The N-terminal methionine of the target, a helix-turn-helix protein from Micrococcales, is the most distinctive residue of this site. It reaches from a loop into a largely hydrophobic cluster on the starting nanobody, while the target helices nearby present both acidic and basic side chains.

Target sequence: MQQAPNESDVIRPKWYRARSMRSLGVAVRDARETRGLTQDELADLISSSRPTLSRLERGASVSAETVLEALARCGYEMVVVPRGSQVTVS

Starting nanobody (VHH): QLQLVESGGGLVQAGGSLRLSCTASGSSEVMGWFRQGPGKEREFVASILVSSGNTYYVDSVKGRFTISRDNAKNTLYLQMNSLKSEDTAVYYCAALPSERSAQYIHWGKGTRVTVSS

All structures and outcomes here are computed, and none has been confirmed by experiment. Residues are numbered sequentially along each chain, without an antibody scheme. Each trial mutates the current lead, initially the starting design, and its mutations are kept only if the variant ranks higher.

## Trial 1: V30I/Y104F

Binder Val30 rests against target Met1, and binder Tyr104 against target Glu7. When V30I/Y104F is introduced, predicted binding is weakened. The variant cannot be placed reliably on the target, and the added bulk and the missing hydroxyl are both possible causes.

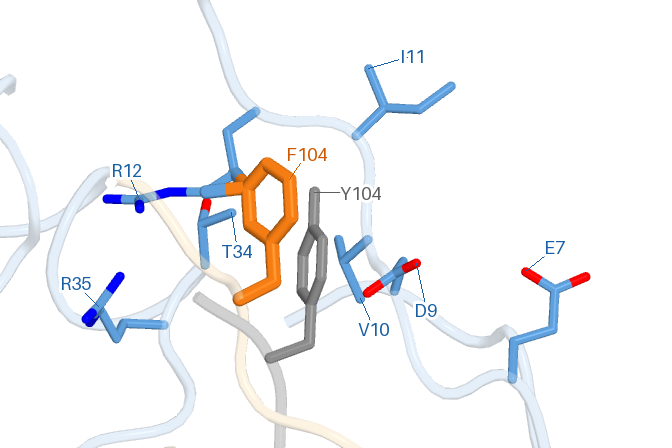
Y104F, with the old side chain in gray, the new one in orange and target residues, including Glu7, Val10 and Arg12, in blue. Here and below, any dashes link polar atoms that lie close in one sampled model; a bond that most other predictions lack is treated as absent in the text.

## Trial 2: S47R/S52I

Consider S47R/S52I. Binder Ser47 touches target Met1 and hydrogen-bonds to its backbone and to target Glu41, while binder Ser52 hydrogen-bonds to target Asp44. Relative to the current lead, predicted affinity is lowered. No dependable binding mode emerges. Arginine may crowd Met1, although the two mutations are not separated.

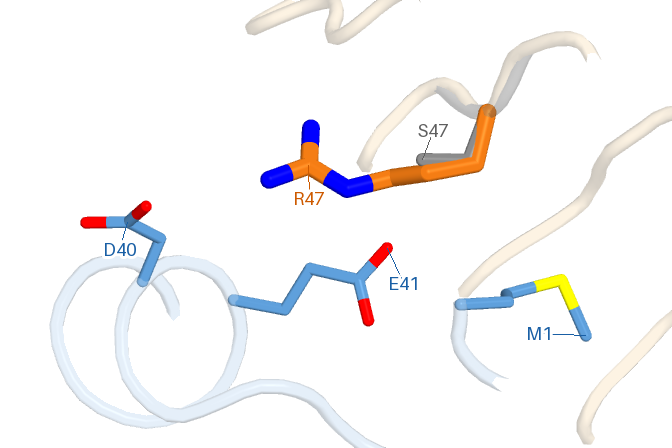
S47R overlaid on the earlier design's pose, with target Met1, Asp40 and Glu41.

## Trial 3: L96M

Binder Leu96 lies against target Arg35 and Leu37. In terms of binding, L96M is predicted to make the nanobody inferior to the current lead. Its placement becomes uncertain, perhaps because flexible, unbranched methionine fits this patch less snugly.

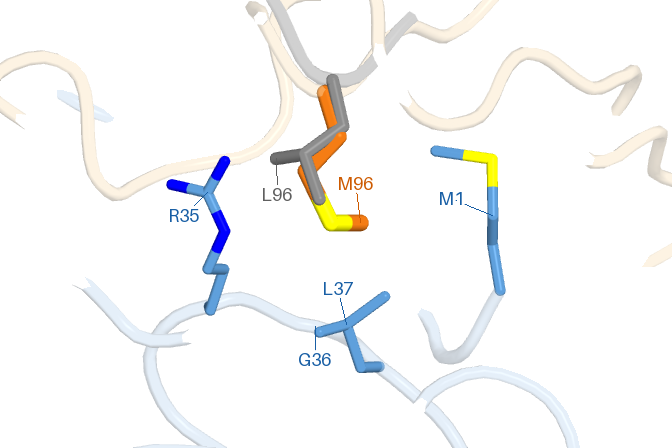
L96M beside target Met1, Arg35, Gly36 and Leu37.

## Trial 4: Q103D

Binder Gln103 lies along target Arg12, hydrogen-bonding to it and to the backbone of target Gly75. All told, the Q103D variant is predicted to bind more strongly, and it becomes the current lead. Asp103 trades those contacts for a backbone hydrogen bond to target Arg35, while binder Ala102 loses its own. A negative charge may suit this basic neighbourhood, but the contacts do not clearly explain the gain.

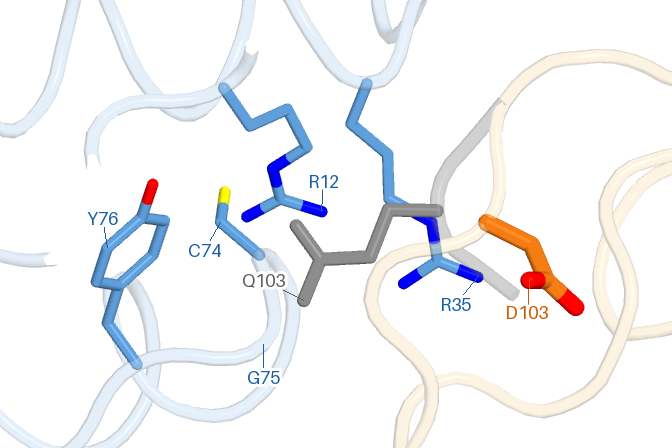
Q103D with target Arg12, Arg35 and Gly75.

## Trial 5: S52K

Binder Ser52 hydrogen-bonds to Asp44 on a target helix. With S52K applied, modelled binding is enhanced, and the mutation joins Q103D in the current lead. Lys52 hydrogen-bonds to target Ser47 instead. Its longer reach, and a positive charge beside the acidic helix, plausibly help.

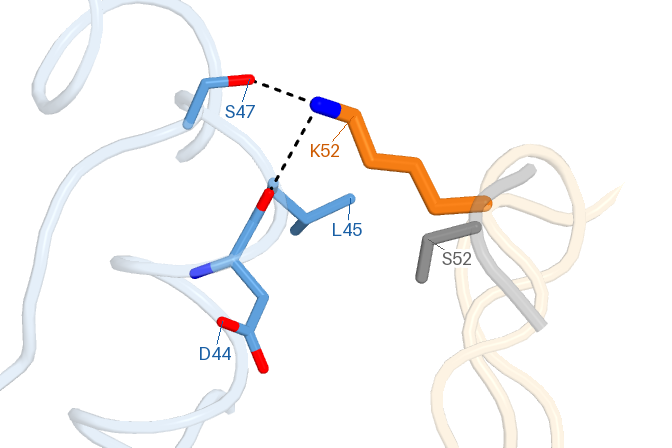
S52K with target Asp44, Leu45 and Ser47.

## Trial 6: Y56F/Y104V

Binder Tyr56 covers target Asp40 and Glu41 and hydrogen-bonds to Asp44. Binder Tyr104 now touches target Val10 and Arg12, hydrogen-bonding to the Val10 backbone. When Y56F/Y104V is introduced, computed binding is weakened. Phe56 keeps its packing and Val104 retains only Arg12. Both hydrogen bonds disappear with the hydroxyls, and either loss could contribute.

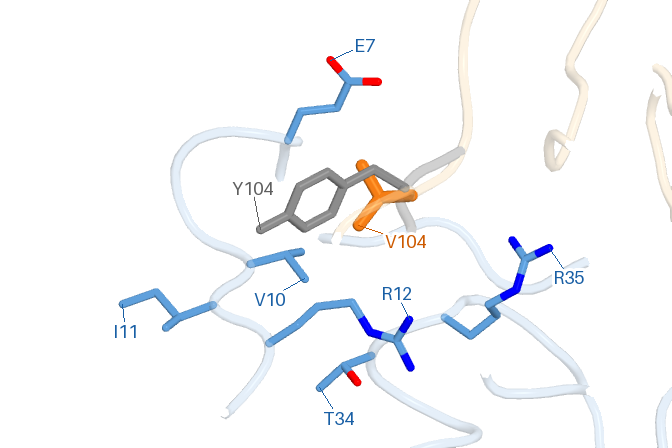
Y104V with target Glu7, Val10 and Arg12.

## Trial 7: I105G

Consider I105G, which removes a binder side chain lying against target Met1 and Gly36. Predicted affinity falls below that of the current lead. Gly105 merely grazes target Glu7, so the methionine probably loses part of its hydrophobic enclosure.

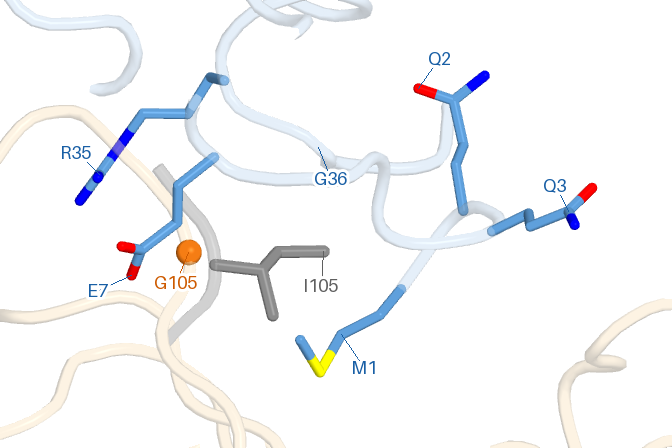
I105G with target Met1, Glu7 and Gly36.

## Trial 8: L49I/R100K

Binder Leu49 sits on target Glu41, Asp44 and Leu45, and binder Arg100 lies near the similarly charged target Arg73. For binding, L49I/R100K is expected to be inferior to the current lead. Ile49 keeps the same partners, Lys100 has no persistent contact, and binder Tyr104 parts from target Arg12. Either the altered branching or the loosened contacts could be responsible.

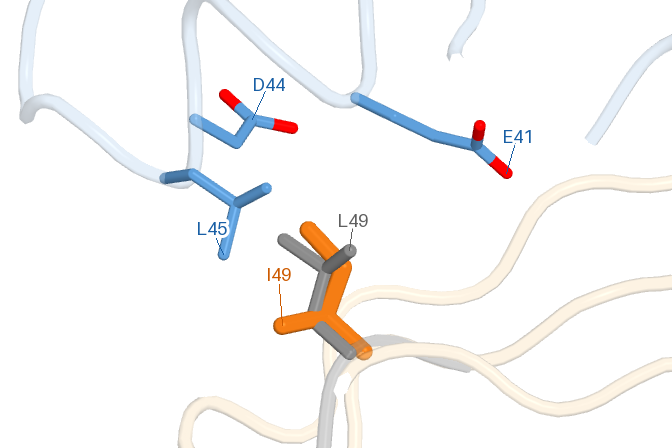
L49I with target Glu41, Asp44 and Leu45.

## Trial 9: L49N

Binder Leu49, resting on target Glu41, Asp44 and Leu45, now changes alone. The L49N variant is predicted to bind far more weakly, and no convincing complex forms in the model. Although this helix is acidic, Leu45 and the aliphatic parts of its neighbours probably need a nonpolar partner, which asparagine cannot supply.

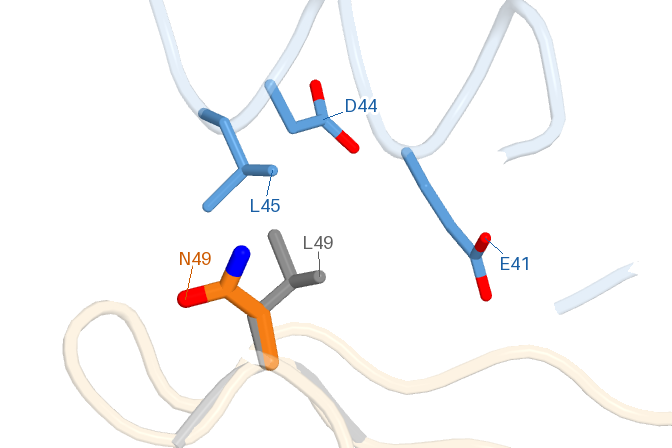
L49N overlaid on the earlier design's pose, with target Glu41, Asp44 and Leu45.

## Trial 10: A95F/D103E

Binder Ala95 only brushes target Met1, while binder Asp103 now lies against target Arg12 in a salt bridge. With A95F/D103E applied, predicted binding is reduced. Phe95 remains marginal to Met1, and Glu103 holds no lasting contact. The longer acid may be poorly placed for the salt bridge, or the ring may disturb the binder's loop.

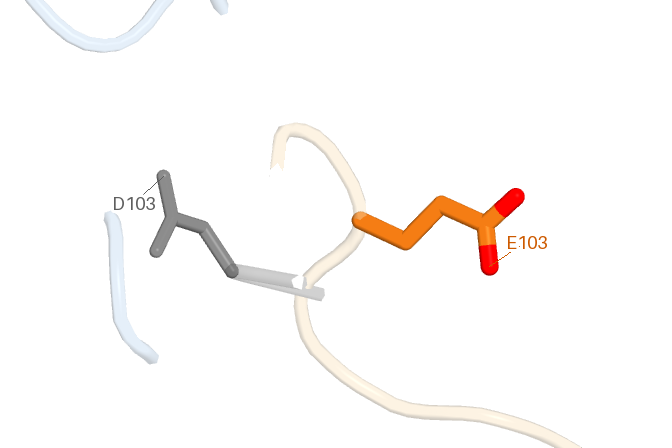
D103E, with the old binder overlaid on the new pose and no target residue near enough to draw.

## Trial 11: E29R

Binder Glu29 forms salt bridges with target Arg35 and Arg73 and touches Leu45. When E29R is introduced, predicted binding is greatly weakened. The nanobody has no trustworthy placement, presumably because reversing the charge turns attraction to both arginines into repulsion.

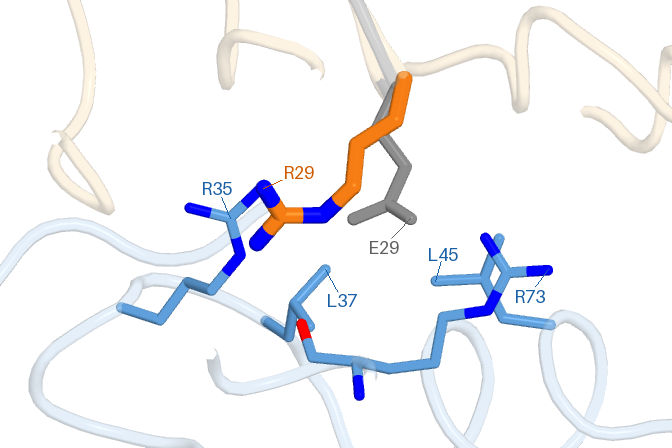
E29R overlaid on the earlier design's pose, with target Arg35, Leu45 and Arg73.

## Trial 12: L96I/D103Q

Consider L96I/D103Q. Binder Leu96 contacts target Arg35 and Leu37, and binder Asp103 pairs with target Arg12. Predicted affinity is raised, and both mutations are carried forward, returning position 103 to glutamine.

Ile96 keeps leucine's partners and adds target Met1 and Gly36, whereas Gln103 makes no stable contact. Binder Arg100 gains a backbone hydrogen bond to target Arg12 and leans on target Arg73, while binder Tyr104 leaves Arg12. Isoleucine's branching near the backbone may fill the space better, but neither mutation can be credited alone.

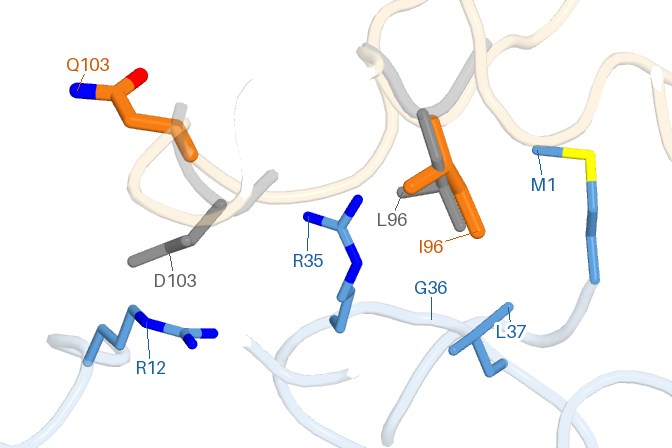
L96I/D103Q with target Met1, Arg12, Arg35, Gly36 and Leu37.

## Trial 13: E29Y

Binder Glu29 still bridges target Arg35 and Arg73 and touches Leu45. In terms of binding, E29Y is predicted to make the nanobody far inferior to the current lead. The bound arrangement is unresolved. Since neutral tyrosine fares badly, as arginine does, the negative charge itself appears to matter.

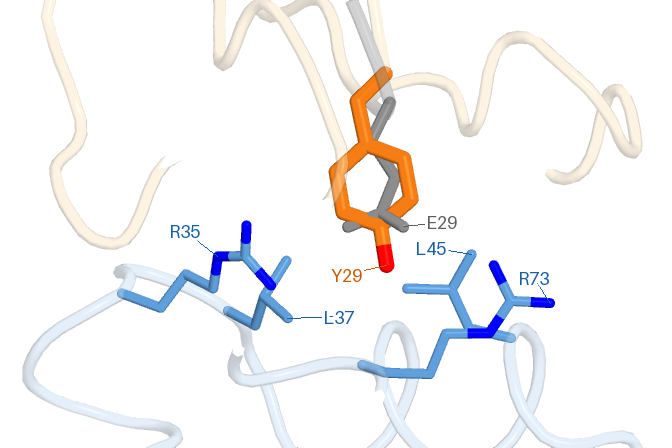
E29Y with target Arg35, Leu37, Leu45 and Arg73.

## Trial 14: A95I/I96Y

Binder Ala95 scarcely reaches target Met1, whereas binder Ile96 nestles among target Met1, Arg35, Gly36 and Leu37. All told, the A95I/I96Y variant is computed to bind far more weakly. It cannot be positioned with confidence. Both side chains grow, so crowding is a reasonable inference, though either could cause it.

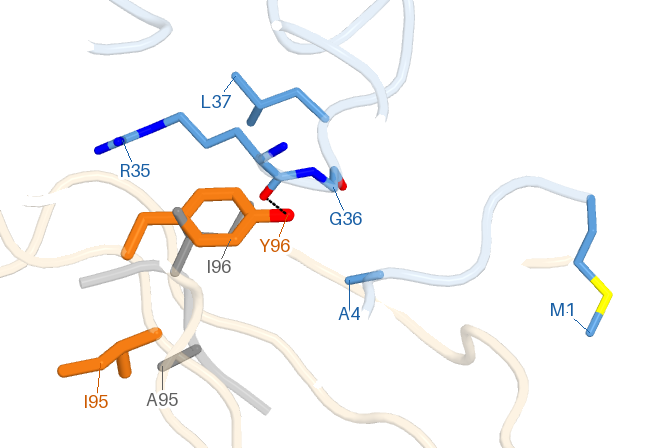
A95I/I96Y with target Met1, Arg35, Gly36 and Leu37.

## Trial 15: P97Q

Binder Pro97 hydrogen-bonds through its backbone to target Arg35. With P97Q applied, binding is expected to be reduced. Gln97 keeps that bond, so the contacts offer no explanation. Proline's rigidity may help to hold the loop in shape.

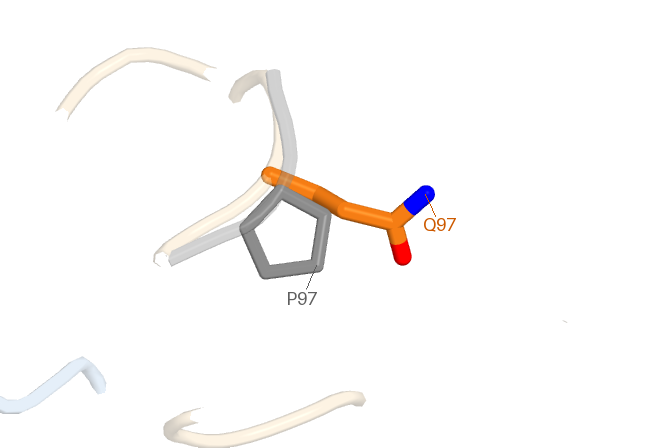
P97Q, with no target residue near enough to draw.

## Trial 16: S47M

Binder Ser47 touches target Met1 and hydrogen-bonds to target Glu41. When S47M is introduced, modelled binding is sharply weakened, and no reliable complex results. Methionine lacks the hydroxyl and, like the arginine tried here earlier, is probably too large for the space beside Met1.

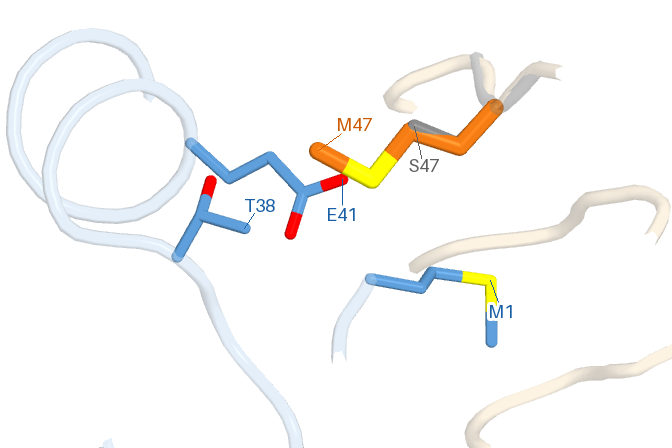
S47M overlaid on the earlier design's pose, with target Met1, Thr38 and Glu41.

## What the predictions favor

The best design is the lead from trial 12, which differs from the start by S52K/L96I. It ranks far above the starting design, and its interface is predicted with moderate confidence.

Final nanobody: QLQLVESGGGLVQAGGSLRLSCTASGSSEVMGWFRQGPGKEREFVASILVSKGNTYYVDSVKGRFTISRDNAKNTLYLQMNSLKSEDTAVYYCAAIPSERSAQYIHWGKGTRVTVSS

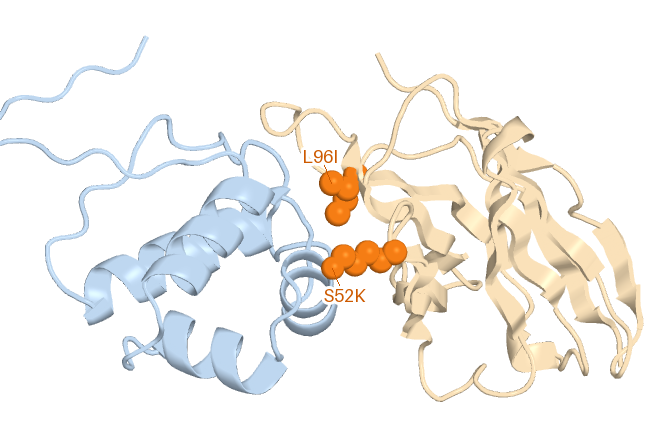
The whole final complex, with the target in pale blue, the binder in pale orange and the side chains from S52K/L96I as orange spheres.

The predictions favor a hydrophobic enclosure for target Met1, built from binder Val30, Phe34, Phe44, Ala94, Ile96 and Ile105, with small, polar Ser47 beside it. At position 96, a branched aliphatic side chain appears to suit best.

They also favor matching each charged patch of the target. Binder Glu29 supplies a negative charge between target Arg35 and Arg73, and Pro97 is preferred to glutamine in the binder loop that meets Arg35. Along the acidic helix, the favored binder residues are nonpolar Leu49 and long, basic Lys52. Binder Tyr56 and Tyr104 add hydrogen bonds, although both are tested only in paired mutations. Position 103 is less settled, since aspartate helps in one background but the best design carries glutamine.

The largest predicted penalties come from removing the acid at binder position 29, making 49 polar, placing methionine at 47, or introducing A95I/I96Y. Stripping away the side chain at 105 is also disfavored.